Designing a nanobody against a DUF6471 domain protein

A protein surface that mixes greasy side chains, charges and exposed backbone poses a chemical problem: a binder must cover the nonpolar atoms without stranding polar ones away from water. The target here, a DUF6471 domain-containing protein from Gammaproteobacteria, presents such a surface across its helices and loops. The binder is a nanobody, with three variable loops, CDR1 to CDR3, on a conserved framework.

Target sequence: MKFFDSPTMRETIHRLLRSQMALKGVDYNSLSQRLAMLGVAQTATNLRSKVNHGTLGAQLFIYIQFALGIDDLELDGIKAIYQDVENDLKLQAADDISRSAATVEEQLLTTNPPQNS

Starting nanobody: DVQLVESGGGLVQAGGSLRVSCAASGRGVSTLNFGWFRQAPGKEREFVAAIQYRDDSTYYADSVKGRFTISRDSAKNTVYLQMNSLKPEDTAVYYCAAVDGRKLLDYRGTPLKIYWGQGTQVTVSS

Folding the sequences together gives this model.
């Protein structure tokens, strides 16, 4: 059986984890150090790649919650991020928007096109 | 409330060996997980080795596997890093780190707190 892979969900996970890290004041180096002390060896470079691409497995996702001290995962907040990602994908599919405005938005989506899934 | 003091750094020739130590003092030191990190000039601090208080399970960075050994003397609340077959690229300030190994059971909604030592310089000459 082939598992579902959604670019929208990968970007949702990326934004969720980045927002949690920002809220807790933890960067990738600090996150890597905390994970290593929990027995989860992940370099800052690998974490950045996995978080940026939304490709981390469920176990690593949970360990990150432990390391950050996240008490509650609010599904409504995750749904809101998902909707924002869908809206941003629609804007990227539209006519060209000024590249100076795109500089401000470069932290939204990668250049990967939306995929049917 | 936890203090970590490293010792044993110094100058050693390539191919040589050196042991660094980290003594822990303060409240709750018997349930600490310990780790060693290192930072070379101009580089990020990187993980080297860790040891878990519960069962003495050890973990190593790929770059040091087979050459470095972390160990603990629980009676002295001291952790060691035995470094063998040293290379010039092992030159760095070595930092002892500790976390409360019971954190997953006594979680309070804050990021995992890491206690750091002041570091000890290890220099490997060619």
């Amino acid at each position: 059986m082939k598992f579902f892979d959604s670019p929208t969900m990968r970007e949702t996970i990326h934004r969720l984890l980045r927002s949690q890290m920002a809220l807790k004041g933890v960067d990738y180096n600090s996150l890597s150090q905390r994970l290593a002390m929990l027995g989860v060896a992940q370099t800052a470079t690998n974490l950045r790649s996995k978080v940026n691409h939304g490709t981390l497995g469920a176990q690593l996702f949970i360990y990150i919650q432990f390391a950050l001290g996240i008490d509650d995962l609010e599904l409504d907040g995750i749904k809101a991020i998902y909707q924002d990602v869908e809206n941003d994908l629609k804007l990227q599919a539209a006519d060209d928007i000024s590249r100076s405005a795109a500089t401000v938005e470069e932290q939204l989506l990668t250049t990967n096109p939306p995929q049917n899934s | 409330d936890v203090q970590l003091v490293e010792s044993g750094g110094g100058l050693v020739q390539a191919g040589g060996s050196l042991r660094v130590s980290c003594a822990a003092s303060g409240r709750g030191v018997s349930t600490l997980n310990f780790g060693w990190f290192r930072q070379a000039p101009g580089k990020e601090r990187e993980f080297v080795a860790a040891i878990q208080y519960r069962d003495d399970s050890t973990y190593y960075a790929d770059s040091v596997k087979g050459r470095f050994t972390i160990s603990r003397d629980s009676a002295k609340n001291t952790v060691y890093l035995q470094m063998n077959s040293l290379k010039p690229e092992d030159t760095a300030v070595y930092y002892c780190a500790a976390v409360d190994g019971r954190k997953l059971l006594d979680y309070r909604g804050t990021p995992l707190k890491i206690y750091w030592g002041q570091g000890t310089q290890v220099t490997v000459s060619s």

All structures and binding effects here are computed, and none comes from an experiment. Residues are numbered sequentially along each chain, not by an antibody convention. Each trial alters the working design, the best so far, and is compared with it.

Trial 1. For this binder, V99→D + Y107→S is predicted to hinder binding. In CDR3, Y107 lies against target G69, I70 and D71, hydrogen-bonding to their backbone and to the D71 side chain. The much shorter serine only grazes G69 and D71. Binder D99 still meets target M37, but sets a charge against a nonpolar side chain. Either cost could explain the result, which a new hydrogen bond from binder Q52 to the M37 backbone does not offset.

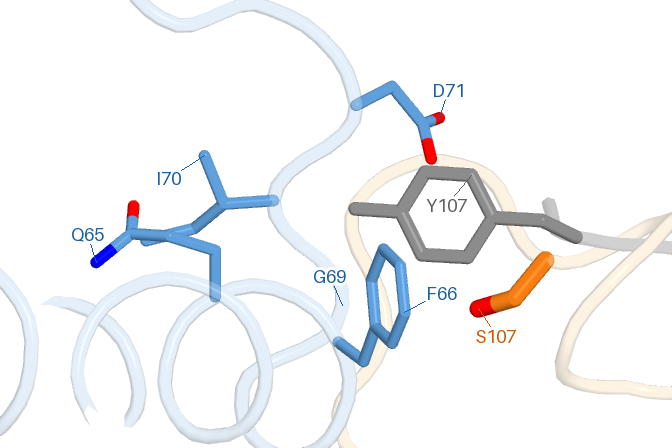
Y107→S near target G69, I70 and D71, with the old side chain gray, the new one orange and target residues blue. These views use one predicted model apiece and draw its polar contacts as dashes; the text goes by what most predictions agree on, which may be fewer bonds.

Trial 2. Carrying Y107→F + L112→E, the binder is expected to attach far less firmly. The variant cannot be placed reliably on the target, so we reason from the old contacts. Phenylalanine lacks the hydrogen-bonding hydroxyl of Y107. L112, also in CDR3, nestles among target R34, L38 and A67, where glutamate would probably be costly to bury, even beside an arginine.

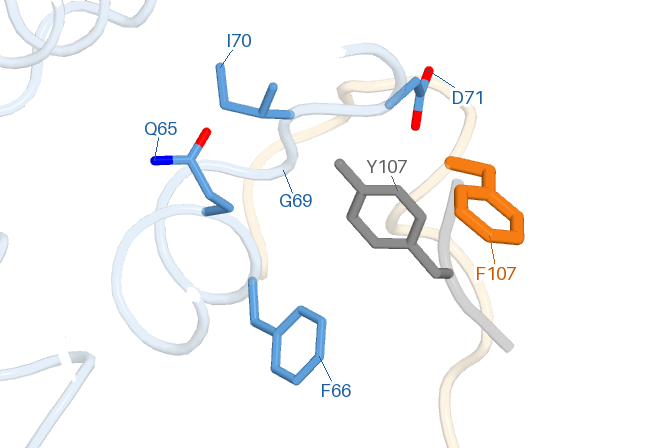
Y107→F, overlaid on the earlier design's pose, near target G69, I70 and D71.

Trial 3. With Y59→A + I114→V, the predicted binding outlook is strongly negative. In the working design, Y59 of CDR2 covers target G39, and I114 of CDR3 rests on target Q33 and R34. Glycine leaves its backbone open to a flat ring, which alanine cannot supply, and valine shortens the other contact. Lost surface is a plausible cause, though no dependable complex emerges to confirm it.

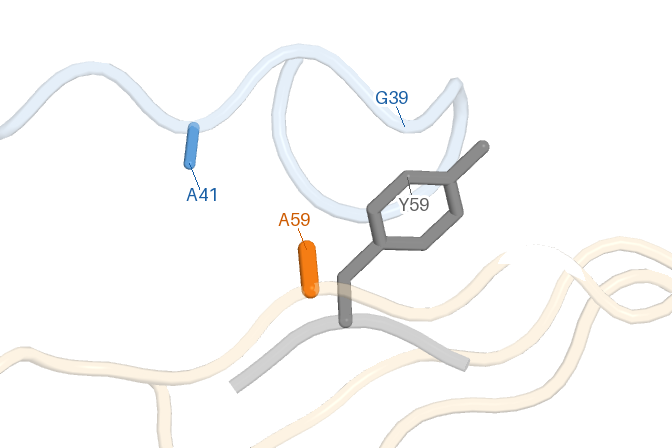
Y59→A beside target G39 and A41.

Trial 4. For G109→L + L112→G, computed binding is much lower. Both original CDR3 residues hydrogen-bond through their backbone, G109 to target K24 and L112 to target R34 and A67. Leucine restricts the backbone angles available at 109, while glycine at 112 removes a nonpolar side chain and adds flexibility. The loop may lose its shape, but the variant's position is too uncertain to tell.

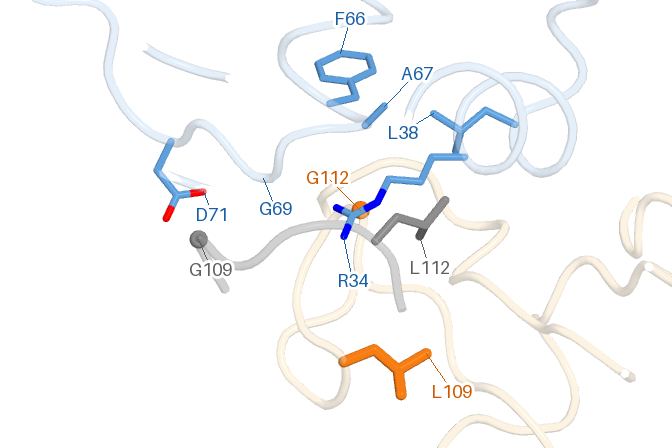
G109→L + L112→G with target R34, L38, A67 and D71.

Trial 5. For this binder, R108→S + T110→V is predicted to help binding. Before and after, these CDR3 positions sit at the rim, 108 brushing target D71 and 110 brushing target L68 and G69. Binder L104 even loses its contact with target L38, so the contacts do not explain the gain. Both substitutions enter the working design.

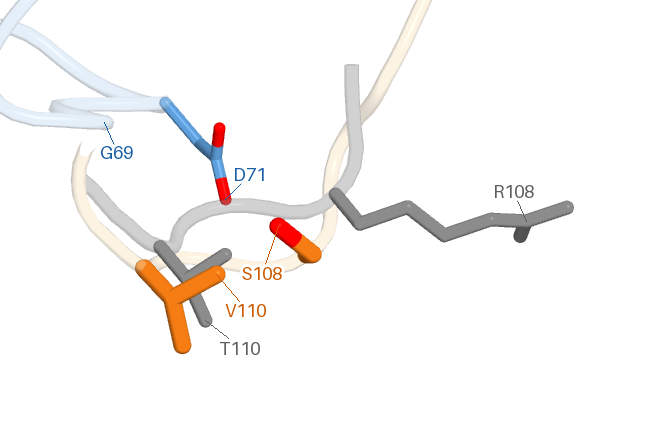
R108→S + T110→V near target G69 and D71.

Trial 6. Carrying P111→D + L112→Q, the binder is expected to hold the target far less firmly. P111 of CDR3 fits against target K24, V26, R34 and L68, next to the patch that L112 covers. The substitutions put polar groups against largely hydrocarbon surfaces and remove proline's rigidity. Either effect may be why no convincing bound arrangement is found.

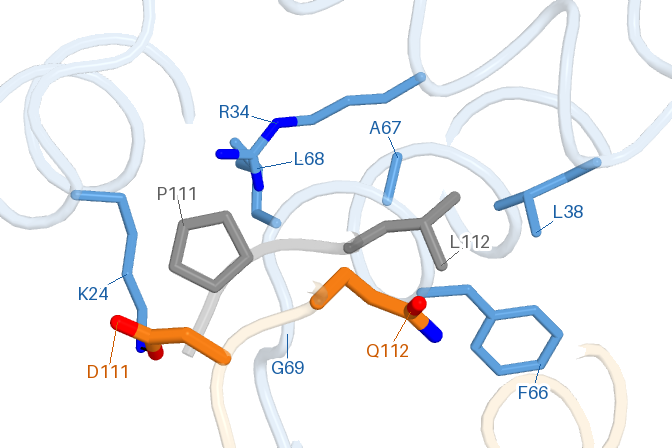
P111→D + L112→Q among target K24, R34, L38, A67 and L68.

Trial 7. The modelled outlook for A50→M + L112→D is strongly negative. A50 of CDR2 only skims target A36, and there may be little room for methionine. Aspartate at 112 would bring a charge to the spot where leucine meets target L38 and A67. The new contacts cannot be established, but the result resembles those of the earlier L112 replacements.

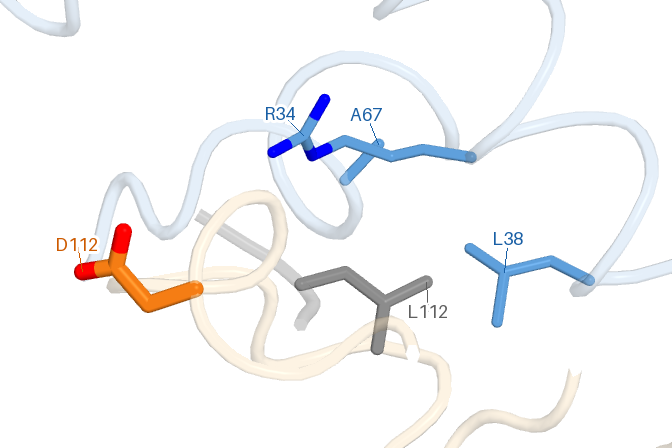
L112→D, overlaid on the earlier design's pose, with target R34, L38 and A67.

Trial 8. For F34→L + D106→E + G109→P + I114→V, predicted binding is much lower. In the working design, the G109 backbone hydrogen-bonds to target K24 and D71. Proline keeps only the K24 bond, as suits a residue with no amide hydrogen to donate. V114 retains target R34 but loses Q33, and E106 gives up a faint contact with D71. Position 34 in CDR1 stays marginal to target M37, and binder L104 regains target L38. No single substitution can be blamed.

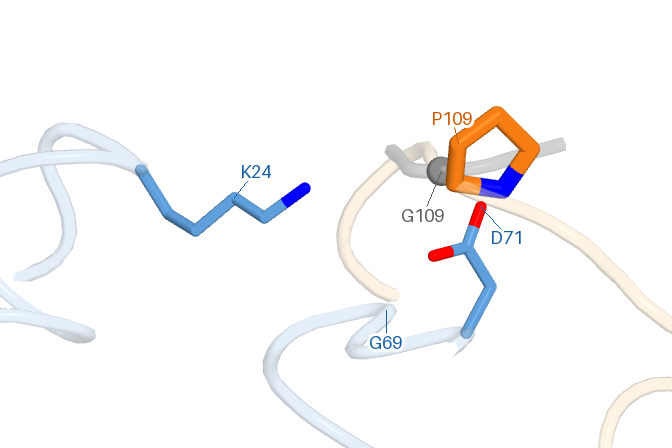
G109→P beside target K24, G69 and D71.

Trial 9. For this binder, A97→T + A98→L is predicted to hinder binding severely. At the base of CDR3, A97 sits against target M37, and A98 lightly touches it. Larger side chains could crowd that methionine or disturb the footing of the loop. This remains an inference, since the variant has no trustworthy placement.

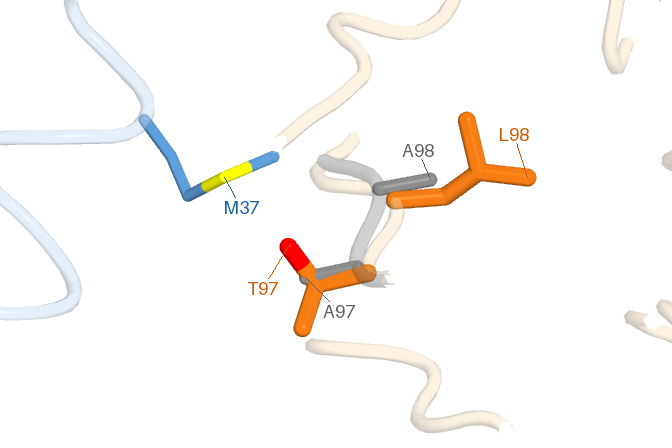
A97→T + A98→L next to target M37.

Trial 10. Carrying G101→P + V110→M, the binder is expected to attach more firmly. Position 101 makes no lasting target contact in either form, and methionine at 110 is as peripheral to target L68 and G69 as valine. Elsewhere, binder L104 recovers target L38 while P111 loses target K24. Proline may stiffen CDR3 in a useful shape, though the contacts offer no clear explanation. Both substitutions are carried forward.

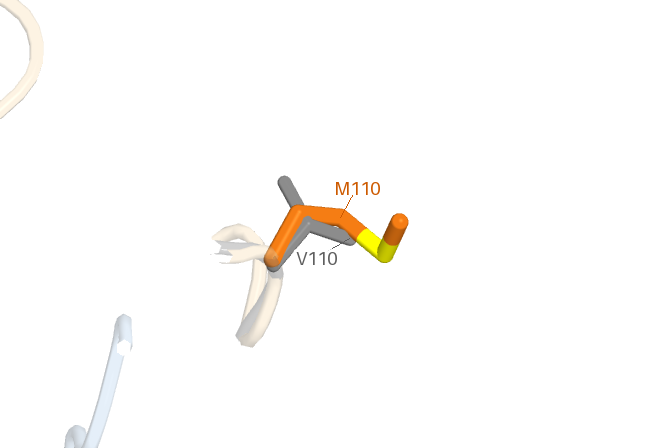
V110→M, with no target residue close enough to be drawn.

Trial 11. With Q52→M + M110→V, the predicted binding outlook is neutral. In CDR2, Q52 hydrogen-bonds to the backbone of target M37, whereas methionine lies across target L38 and G39, apparently a fair exchange. Valine at 110 remains at the rim, and binder P111 gains contact with target R34. The working design is unchanged.

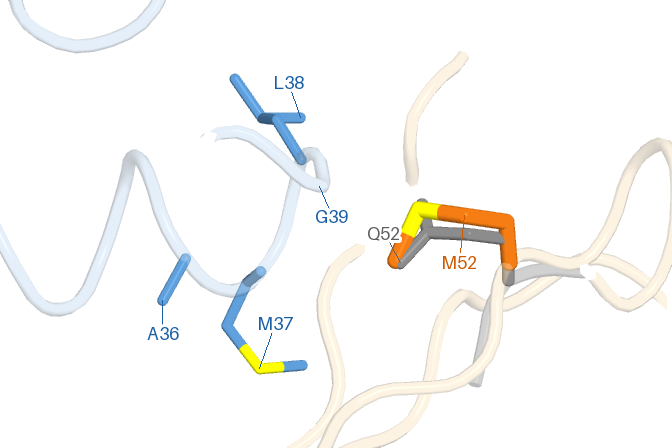
Q52→M beside target M37, L38 and G39.

Trial 12. For Q52→M + M110→S, computed binding is about steady. M52 again trades the hydrogen bond for contact with target L38 and G39, and S110 just reaches target L68 and G69. Since valine and serine give similar results alongside M52, side-chain chemistry at 110 seems to matter little here. Neither substitution is kept.

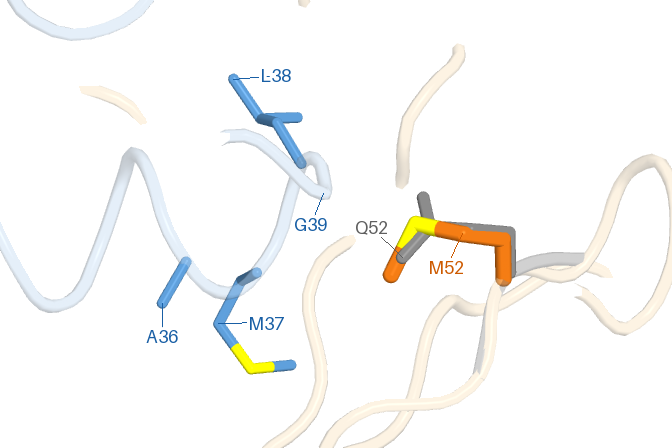
Q52→M with the target stretch from A36 to G39.

Trial 13. For this binder, Q52→M + V99→A + K103→S + L105→F is predicted to help binding. M52 covers target L38 and G39 as before, and the smaller A99 still meets target M37, which binder I114 now reaches too. Positions 103 and 105 have no persistent target contact, while binder L104 loses L38 and L112 loses its packing against target A67. Because Q52→M brings no clear gain in its earlier pairings, the CDR3 changes probably contribute, but their shares are unknown. All four join the working design.

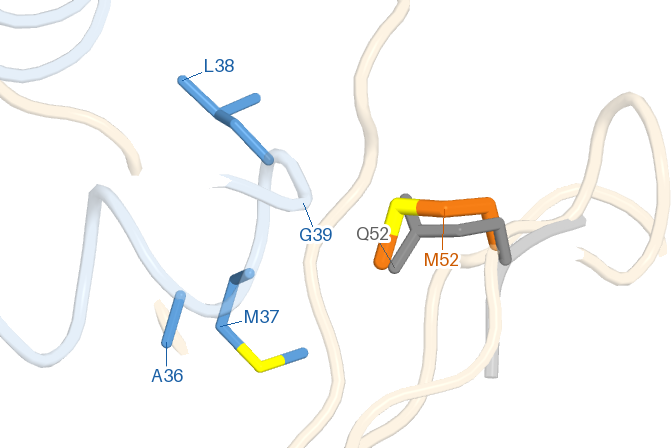
Q52→M near target A36, M37, L38 and G39.

Trial 14. Carrying N33→F + A50→N + M52→Y + S108→T, the binder is expected to attach far less firmly. N33 of CDR1 hydrogen-bonds to the backbone of target M37, whereas phenylalanine only leans on M37 and L38. Tyrosine at 52 loses methionine's hold on target L38 and G39. N50 gains a hydrogen bond to the target A36 backbone, and T108 stays marginal to target D71. The new rings may fit poorly so close together, and the added contacts evidently do not compensate.

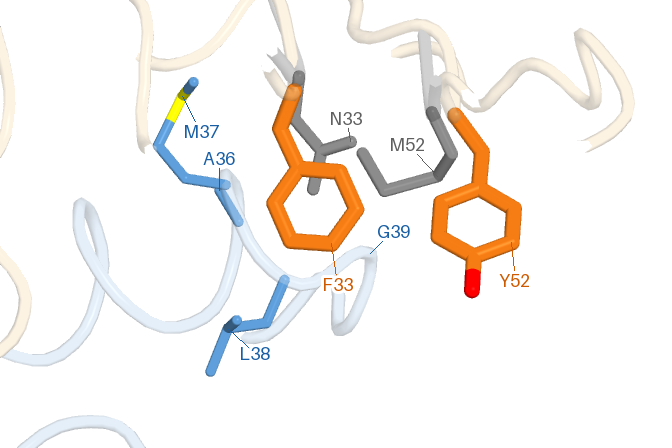
N33→F + M52→Y around target M37, L38 and G39.

Trial 15. The modelled outlook for L104→F + L112→H is strongly negative. Histidine contacts target G69, abandoning leucine's place on target R34 and L38 and its backbone hydrogen bonds to R34 and A67. Position 104 shifts from target F66 to the vacated R34 and L38. Binder G109 also loses its bonds to target K24 and D71, and P111 leaves target V26, suggesting that this whole stretch of CDR3 is displaced. The substitutions are not kept.

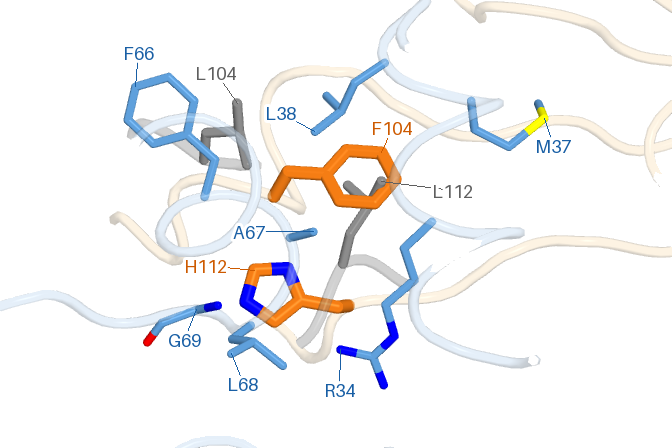
L104→F + L112→H among target R34, L38, F66, A67 and G69.

The best design overall comes from trial 13 and is predicted to bind far better than the start, with a confidently modelled interface. It carries Q52→M + V99→A + G101→P + K103→S + L105→F + R108→S + T110→M.

Final nanobody: DVQLVESGGGLVQAGGSLRVSCAASGRGVSTLNFGWFRQAPGKEREFVAAIMYRDDSTYYADSVKGRFTISRDSAKNTVYLQMNSLKPEDTAVYYCAAADPRSLFDYSGMPLKIYWGQGTQVTVSS

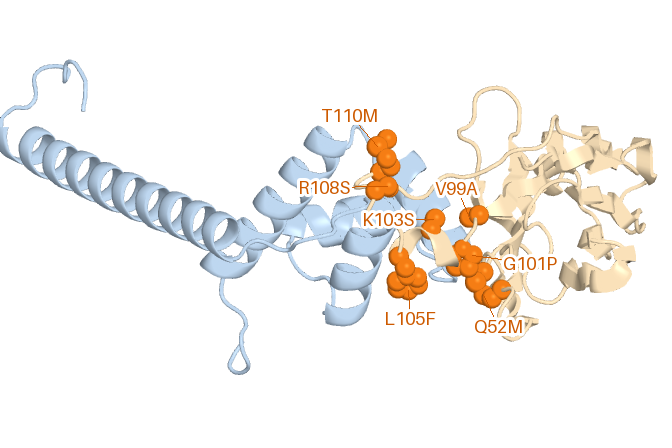
The final complex, with the target pale blue, the binder pale orange and side chains that differ from the start as orange spheres.

For this target, the predictions favor a CDR3 that combines nonpolar contact with backbone hydrogen bonds. Binder L112 covers target R34 and L38 while its backbone bonds to R34 and A67. Around it, P111 meets target V26 and L68, G109 bonds to K24 and D71, Y107 lays its ring against D71, L104 meets F66, and I114 spans Q33, R34 and M37.

Around target M37, they favor small nonpolar binder residues at 97 and 99, with N33 bonding to the target backbone. Binder M52 and Y59 cover target G39, and the framework aromatics F37, F47 and W116 line the helix bearing target Q33, A36 and M37.

The predictions disfavor variants that put a polar residue or glycine at 112, replace G109, shorten 59, 107 or 114, or bring bulk or charge toward target M37, although each such change is seen only in combination. The predicted gains come mostly with substitutions at the rim or away from the target, so the favored course is to preserve the central contacts and vary the loop around them.